# Fitting a minibinder to a tetratricopeptide repeat protein

The surface this binder covers, on a tetratricopeptide repeat protein from Aliarcobacter, is mostly helical. Tyrosines and phenylalanines offer faces to pack against, asparagines offer hydrogen bonds, and several lysines add positive charge.

The target sequence, which may be one domain of the protein: MKKILVSLGLALTISFGTTLDEGVVAYKKGDYKAGLVIFEDLASKNDAIAQYYLGIMYDNGFGVKQDYLKAKEWYEKVAAKGMPKAHYNLGIMYYNGFGVKQNYLKSKEWFIKACNGGFKPGCKIINKELKQLGY

The starting design, a 74-residue minibinder: LTIEEILEMLQDKEKDLQEMIEDAEEAMALGGDDDDDDDDDDDADGDDFDDYYIFLNFAYSFLKRYYNILKAQQ

Computed backbone of the complex, before any changes:
């Protein structure tokens, strides 16, 4: 009876206790496997920030095998929701050719979206680095 | 150093840079907490972190490209 009650209490805590903040805390501590479980659950429920963290985790190989194509897919889902940091990260991917063929024009299009969404680093890259390259 | 050891060092540095990027993002958010969006953008700490953030992104991208080149040669 005691072991069953403890197991039930643990299972209920896991089922009801995971939040975005708990996932971010785990990720920040370097507990990427715990963060991944939480972010996958919340991303399946269409949480944009959890989907963004999955993009970061695949981009870097945190808790998963590094995979630029999966990172791009997650960033695109979040970008479709209007997150300027996802626009910026897609801009960086096209700027460098990470998971895509390198393309400064597509990179600029993504940085314009980041800039228009209020993410000032997107504005600065358009007006400096891309302008210096003739784009 | 062996290629494997260099790849490990690059991965460690990439993790460090990603952490610094995220810290800079937090600093940018704090610097932009002014409710009024005052016209004195010259004094905003957020602008200083914008340039630093971009620098970190390009440094990080350089390490990722170098890692990919070395990895492909194995």
């Amino acid at each position: 009876m005691k072991k069953i009650l403890v197991s039930l209490g643990l299972a209920l805590t896991i089922s009801f206790g995971t939040t975005l903040d708990e996932g971010v805390v785990a990720y920040k501590k370097g507990d990427y496997k715990a963060g991944l479980v939480i972010f996958e659950d919340l991303a399946s429920k269409n949480d944009a920030i959890a989907q963004y963290y999955l993009g970061i985790m695949y981009d870097n190989g945190f808790g998963v095998k590094q995979d630029y194509l999966k990172a791009k897919e997650w960033y695109e889902k979040v970008a479709a929701k209007g997150m300027p940091k996802a626009h910026y990260n897609l801009g960086i991917m096209y700027y460098n050719g990470f998971g895509v063929k390198q393309n400064y024009l597509k990179s600029k299009e993504w940085f314009i979206k980041a800039c228009n969404g209020g993410f000032k680093p997107g504005c600065k890259i358009i007006n400096k680095e891309l302008k210096q390259l003739g784009y | 150093l062996t290629i494997e050891e260099i790849l490990e060092m690059l991965q460690d540095k990439e993790k460090d840079l990603q952490e610094m990027i995220e810290d800079a993002e937090e600093a940018m958010a704090l610097g932009g907490d002014d409710d009024d969006d005052d016209d004195d953008d010259d004094d905003a700490d957020g602008d200083d972190f914008d340039d630093y953030y971009i620098f970190l992104n390009f440094a990080y991208s350089f390490l990722k490209r170098y890692y990919n080149i070395l990895k492909a040669q194995q």

The binder lays two helices, joined by an aspartate-rich loop, across this surface. Every structure and every statement about binding here comes from computation, not experiment. Each trial makes one or more edits to the template, the best design so far, and is judged against it. Edits always refer to binder residues.

Trial 1. A29D is predicted to be strongly deleterious. Binder A29, in the first helix, makes no steady contact with the target, yet with aspartate there the model cannot place the binder reliably. Extra negative charge beside an acidic loop might matter, but the contacts offer no explanation.

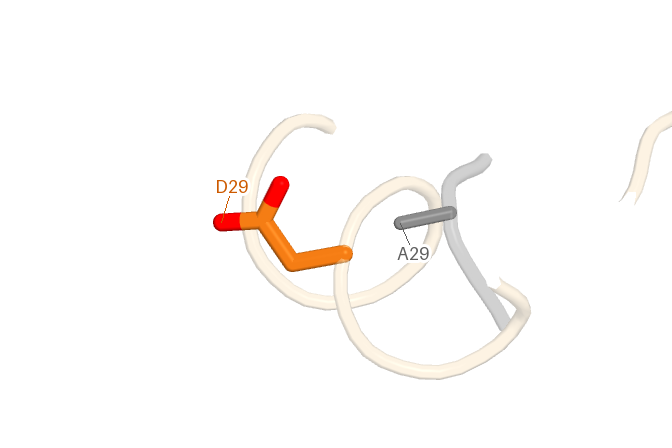
A29D laid onto the earlier pose, with no target residue near enough to draw; close-ups show old side chains in gray, new ones in orange and target residues in blue. Throughout, dashed lines are the polar contacts of just the one model drawn; the text counts only contacts that most of the models share.

Trial 2. With E22K, D47W and I54S, the design is much less likely to bind, by the model, and its placement becomes uncertain. In the template, E22 hydrogen-bonds to target Y27 and forms a salt bridge with target K28, which a lysine would probably repel. Loop residue D47 makes a backbone hydrogen bond to target K124. I54 covers target P121, K124 and I125, a greasy patch that serine is ill suited to fill. Any of the three could contribute.

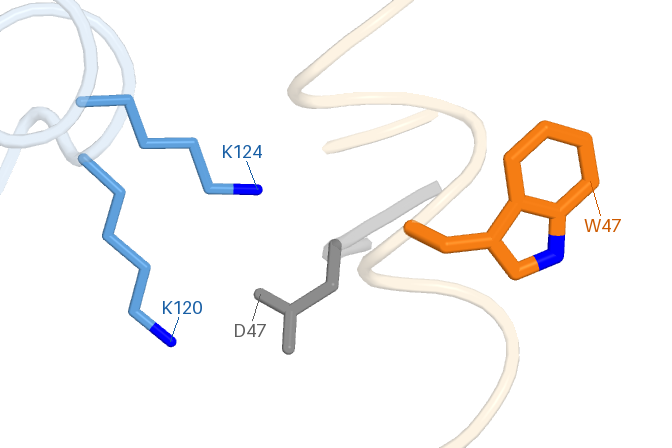
D47W laid onto the earlier pose, with target K120 and K124.

Trial 3. K15M, E22Q and M28L together are predicted to be highly deleterious, again leaving no dependable binding position. Binder K15 originally rests on target F62, and M28 on target F119 and P121. Both replacements can offer nonpolar contact, whereas glutamine at 22 lacks the charge for a salt bridge with target K28. That makes E22Q a suspect, though it is not tested alone.

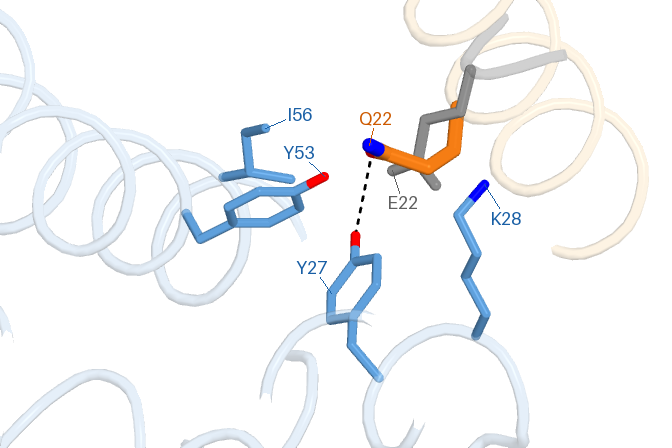
E22Q with target Y27, K28, Y53 and I56.

Trial 4. A27G, D33A and I54V make the design far less likely to bind, by the model, with no convincing complex. Neither binder A27 nor D33 has a steady target contact. Glycine may loosen the first helix, and valine offers the patch around target P121 one carbon fewer than isoleucine, but these effects cannot be separated.

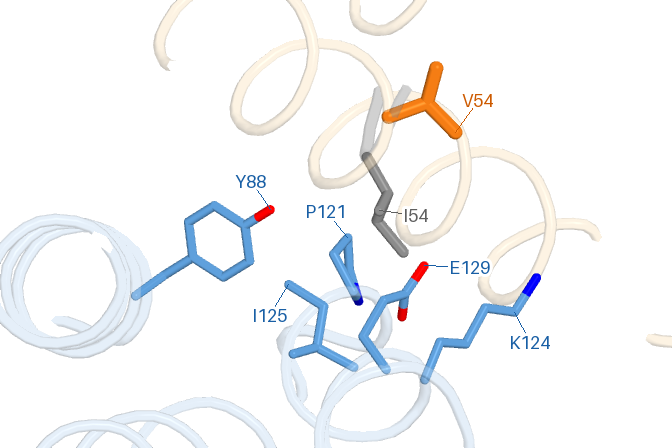
I54V laid onto the earlier pose, with target Y88, P121, K124, I125 and E129.

Trial 5. The combination of D48R, N57T and F58L is predicted to be beneficial and becomes the template. In the second helix, T57 keeps the asparagine's contact with target Y88 and adds a hydrogen bond, plausibly because threonine pairs a hydroxyl with a methyl group. L58 meets target Y95, I125 and E129 just as phenylalanine does, while R48 makes no steady contact. Elsewhere, binder Q18 gains a hydrogen bond to target N60, and D51 a salt bridge with target K128. The credit belongs to the set.

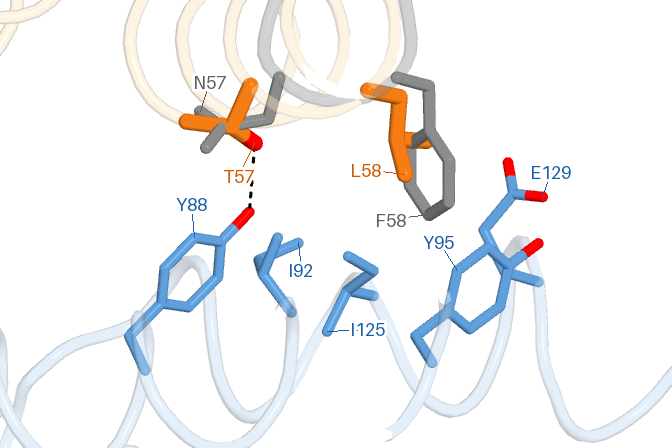
F58L and N57T with target Y88, I92, Y95, I125 and E129.

Trial 6. M28E with T57V is predicted to be strongly deleterious. Glutamate gives up methionine's hold on target F119 and P121, a nonpolar spot that probably has little use for a charge. V57 sits against target Y88 and I92 but has no hydroxyl to hydrogen-bond with. Binder D50 also loses its contacts with target P121 and K124, so the disturbance spreads beyond the edits.

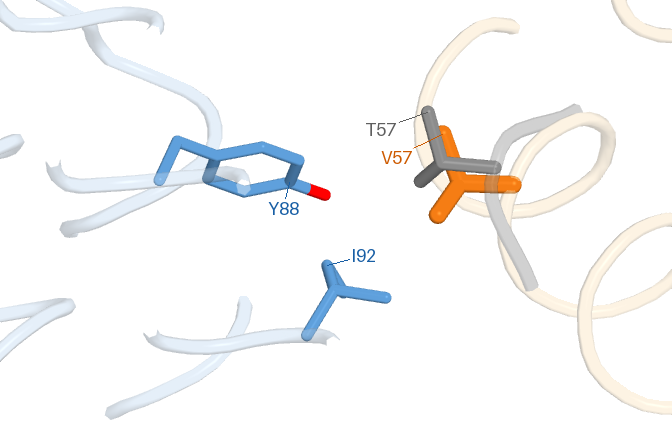
T57V with target Y88 and I92.

Trial 7. M28L, D47G and D50S are predicted to be neutral, and the template stays. Leucine takes over methionine's contacts with target F119 and P121, suggesting that either hydrophobic side chain will do. Both aspartates' salt bridges to target K124 disappear, but G47 reaches that lysine through its backbone and S50 still leans on it. Those two charges appear dispensable here.

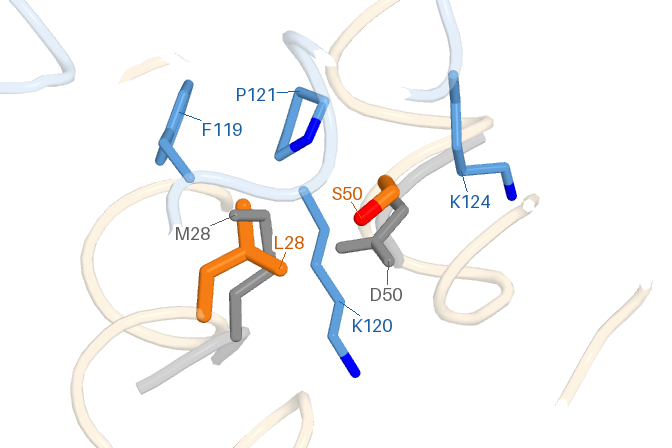
D50S and M28L with target F119, K120, P121 and K124.

Trial 8. A design carrying Q18E, D43L and R65N is much less likely to bind, by the model. Binder Q18 lies against target I56 and F62 and hydrogen-bonds to target N60; glutamate keeps none of this. The shorter N65 loses arginine's hydrogen bond to target N96 and only grazes target F98. Position 43 gives up a marginal contact with target K120. Binder E22 also leaves target Y27, so both helices lose contacts.

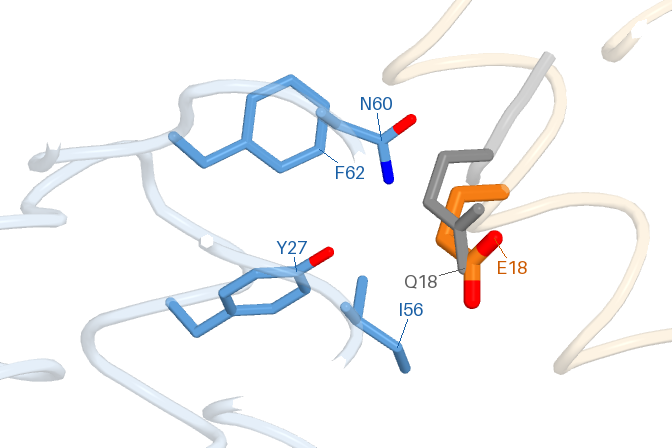
Q18E with target Y27, I56, N60 and F62.

Trial 9. D47Q, Y53M and T57R are predicted to be severely deleterious, and the model finds no reliable arrangement. In the template, binder Y53 spans target Y88, F119 and P121, with T57 also against Y88. Methionine lacks the broad ring, and arginine may be too bulky for threonine's place. Losing D47's salt bridge to target K124 seems a weaker explanation, given trial 7.

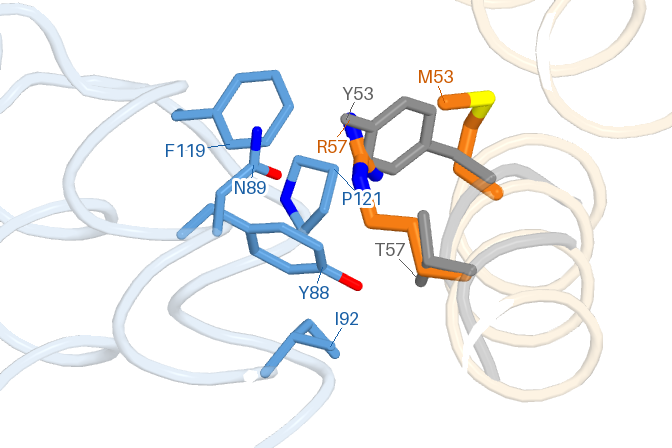
Y53M and T57R laid onto the earlier pose, with target Y88, N89, I92, F119 and P121.

Trial 10. A29D, made on the current template, is predicted to be neutral and is not kept. Where alanine has no steady contact, aspartate just brushes target K85. The contacts do not explain the contrast with trial 1, but an edit's effect evidently can depend on the design that receives it.

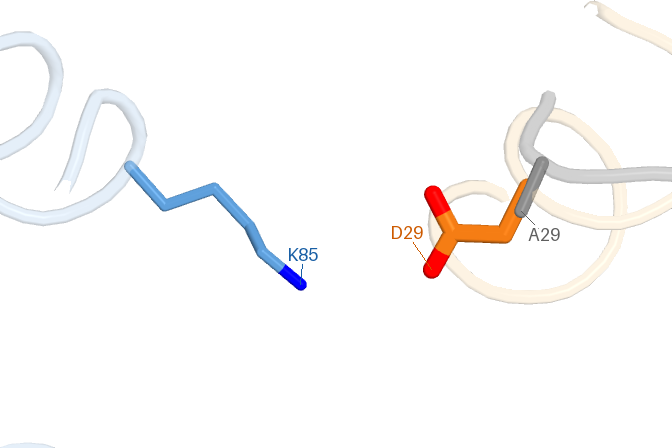
A29D with target K85.

Trial 11. D50E alone leaves the design about as likely to bind, by the model, so the template is unchanged. The longer acid still lies against target K120 and P121 and keeps the salt bridge with target K124, making it a near-equivalent substitute.

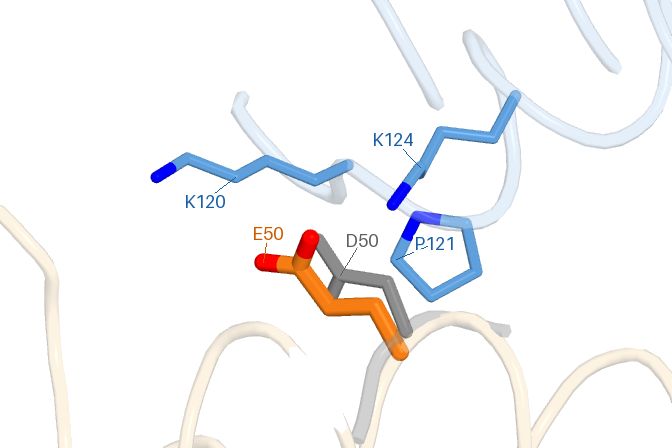
D50E with target K120, P121 and K124.

Trial 12. E25R, D43R and D51N are predicted to be highly deleterious, leaving the binder without a well-defined position. Template residues E25 and D51 form salt bridges with target K85 and K128 respectively, and D43 sits near target K120. Removing three acids and adding two arginines near these lysines plausibly turns attraction into repulsion.

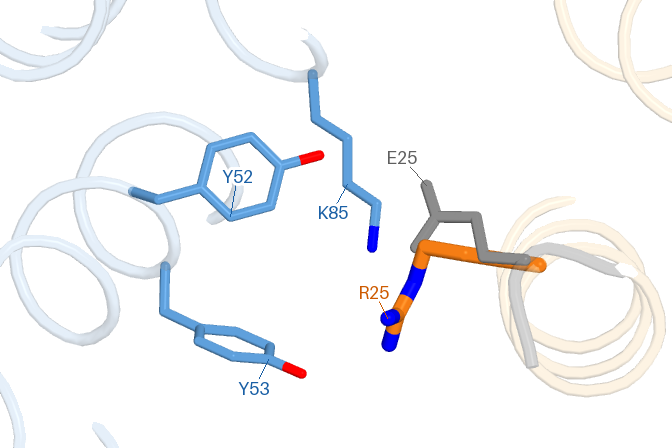
E25R with target Y52, Y53 and K85.

Trial 13. With E14K and D50E, the design is more likely to bind, by the model, and both edits enter the template. Binder E14 scarcely reaches target F62, whereas lysine settles against it, presumably using its long hydrocarbon stem. E50 contacts target K120 and P121, now without the K124 salt bridge, and binder Q18 loses its hydrogen bond to target N60. Since D50E alone is neutral on the same template, E14K probably drives the gain, alone or in partnership.

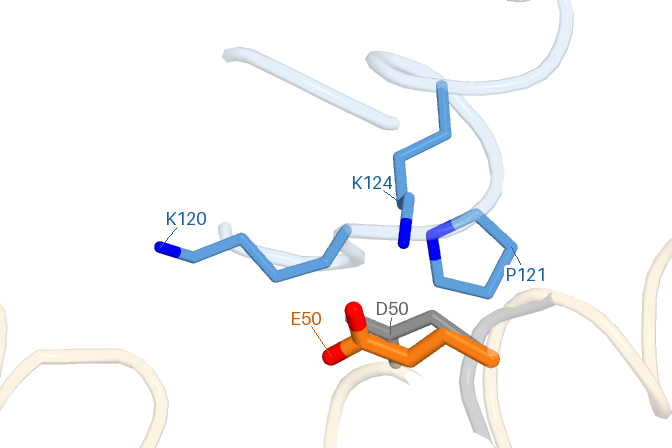
D50E with target K120, P121 and K124.

Trial 14. K15P plus D51S is predicted to be neutral, and neither is carried forward. Proline retains lysine's contact with target F62 but not with target Y32. Serine drops the salt bridges to target K124 and K128. The tolerance is surprising, especially for a proline within a helix, and suggests that these lost contacts are not essential.

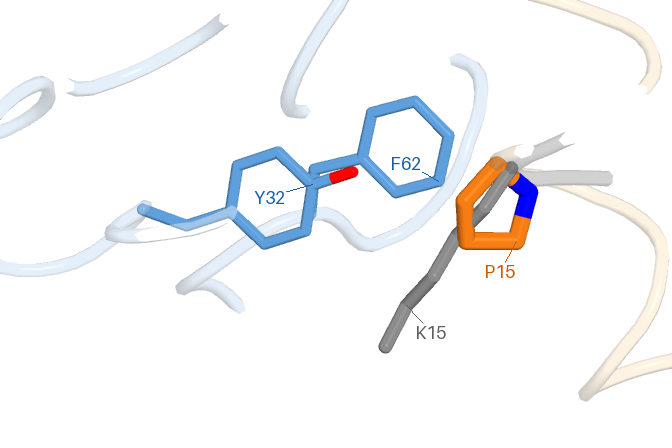
K15P with target Y32 and F62.

Trial 15. Y60L is predicted to be beneficial and joins the template. The binder's tyrosine hydrogen-bonds to target N60 and rests against it, while leucine hardly reaches it. Binder L58 also loses contact with target I125. These losses do not account for the gain; leucine may simply suit the helix better or leave its neighbours more room.

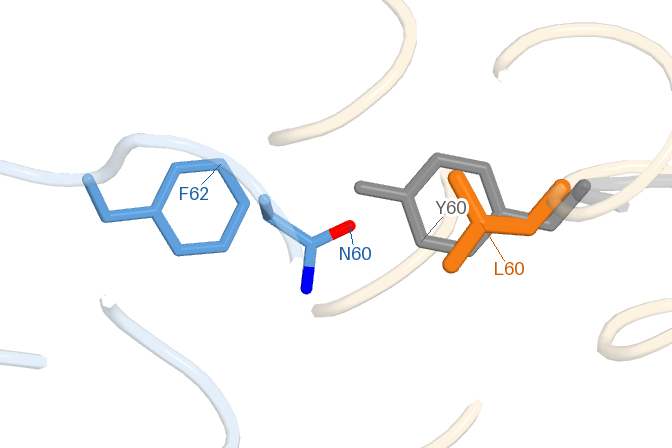
Y60L with target N60 and F62.

Trial 16. K14M, E50S and K64A make the design less likely to bind, by the model. M14 touches target N60 but loses lysine's hydrogen bond to that residue's backbone and its contact with target F62. A64 stays against target F98 but cannot form the salt bridge with target D59. Serine at 50 keeps only target P121, but it is tolerated in trial 7, so the two lysines are the likelier losses.

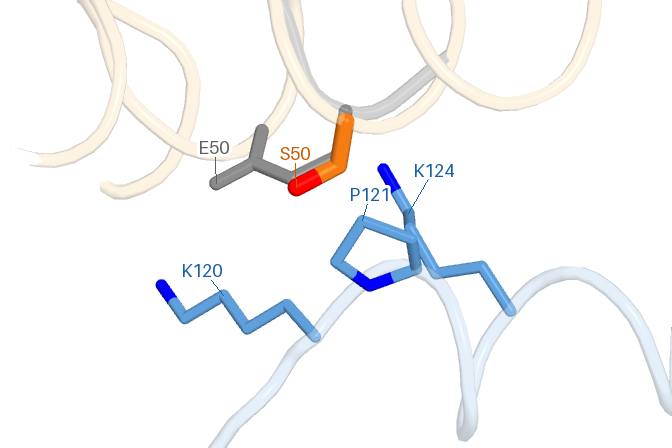
E50S with target K120, P121 and K124.

Trial 17. E25G, I54V and N68D are predicted to be neutral, and the template stands. Glycine abandons target K85, while binder E26 gains a salt bridge with target K28. V54 still covers target P121 and I125, though no longer K124 or K128, and D68 preserves the hydrogen bond to target Y68. Valine is therefore tolerated at 54 in this setting, which cautions against blaming it for trial 4.

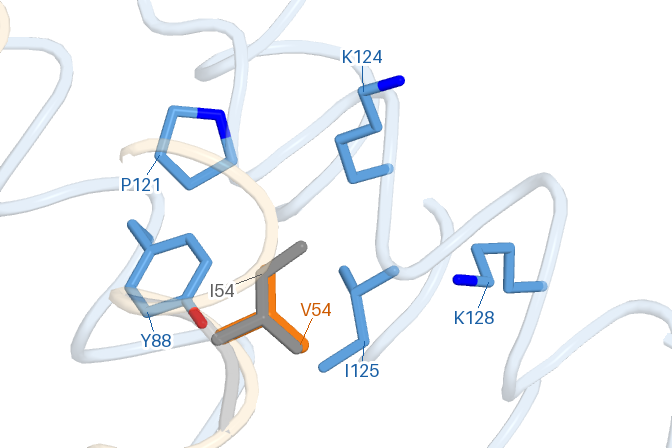
I54V with target Y88, P121, K124, I125 and K128.

The best design is the one from trial 15, carrying E14K, D48R, D50E, N57T, F58L and Y60L. By the model, it is far more likely to bind than the starting design, and its interface is predicted with confidence.

The final sequence: LTIEEILEMLQDKKKDLQEMIEDAEEAMALGGDDDDDDDDDDDADGDRFEDYYIFLTLALSFLKRYYNILKAQQ

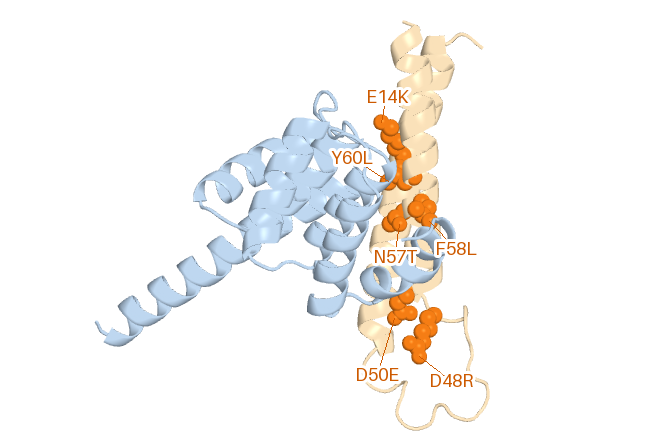
The final complex, with the target in pale blue, the binder in pale orange and side chains that differ from the start as orange spheres.

What does this target want from a binder? The predictions favor nonpolar cover around target Y88, F119, P121 and I125: methionine or leucine at binder position 28, tyrosine at 53, and isoleucine or valine at 54. They also favor threonine at 57, hydrogen-bonded to target Y88, along with leucine at 58 and 60.

Along the first helix, they favor lysine at 14 and glutamine at 18 against target F62, and glutamate at 22 for target Y27 and K28. On the second, the best design keeps K64 paired with target D59, and S61 and R65 hydrogen-bonded to target N96 beside F98. Most of these preferences come from grouped edits, so they remain inferences.

Binder positions 15, 25, 47, 50 and 51 look more forgiving, since each can shed its charge in a design predicted to be neutral. The changes to avoid, by the model, are those seen only in poorer designs: removing the acid at 22, placing one at 18 or 28, replacing the ring at 53 or the threonine at 57 with the side chains that follow them here, shortening 64 or 65, and turning several acids into positive charges near the target's lysines.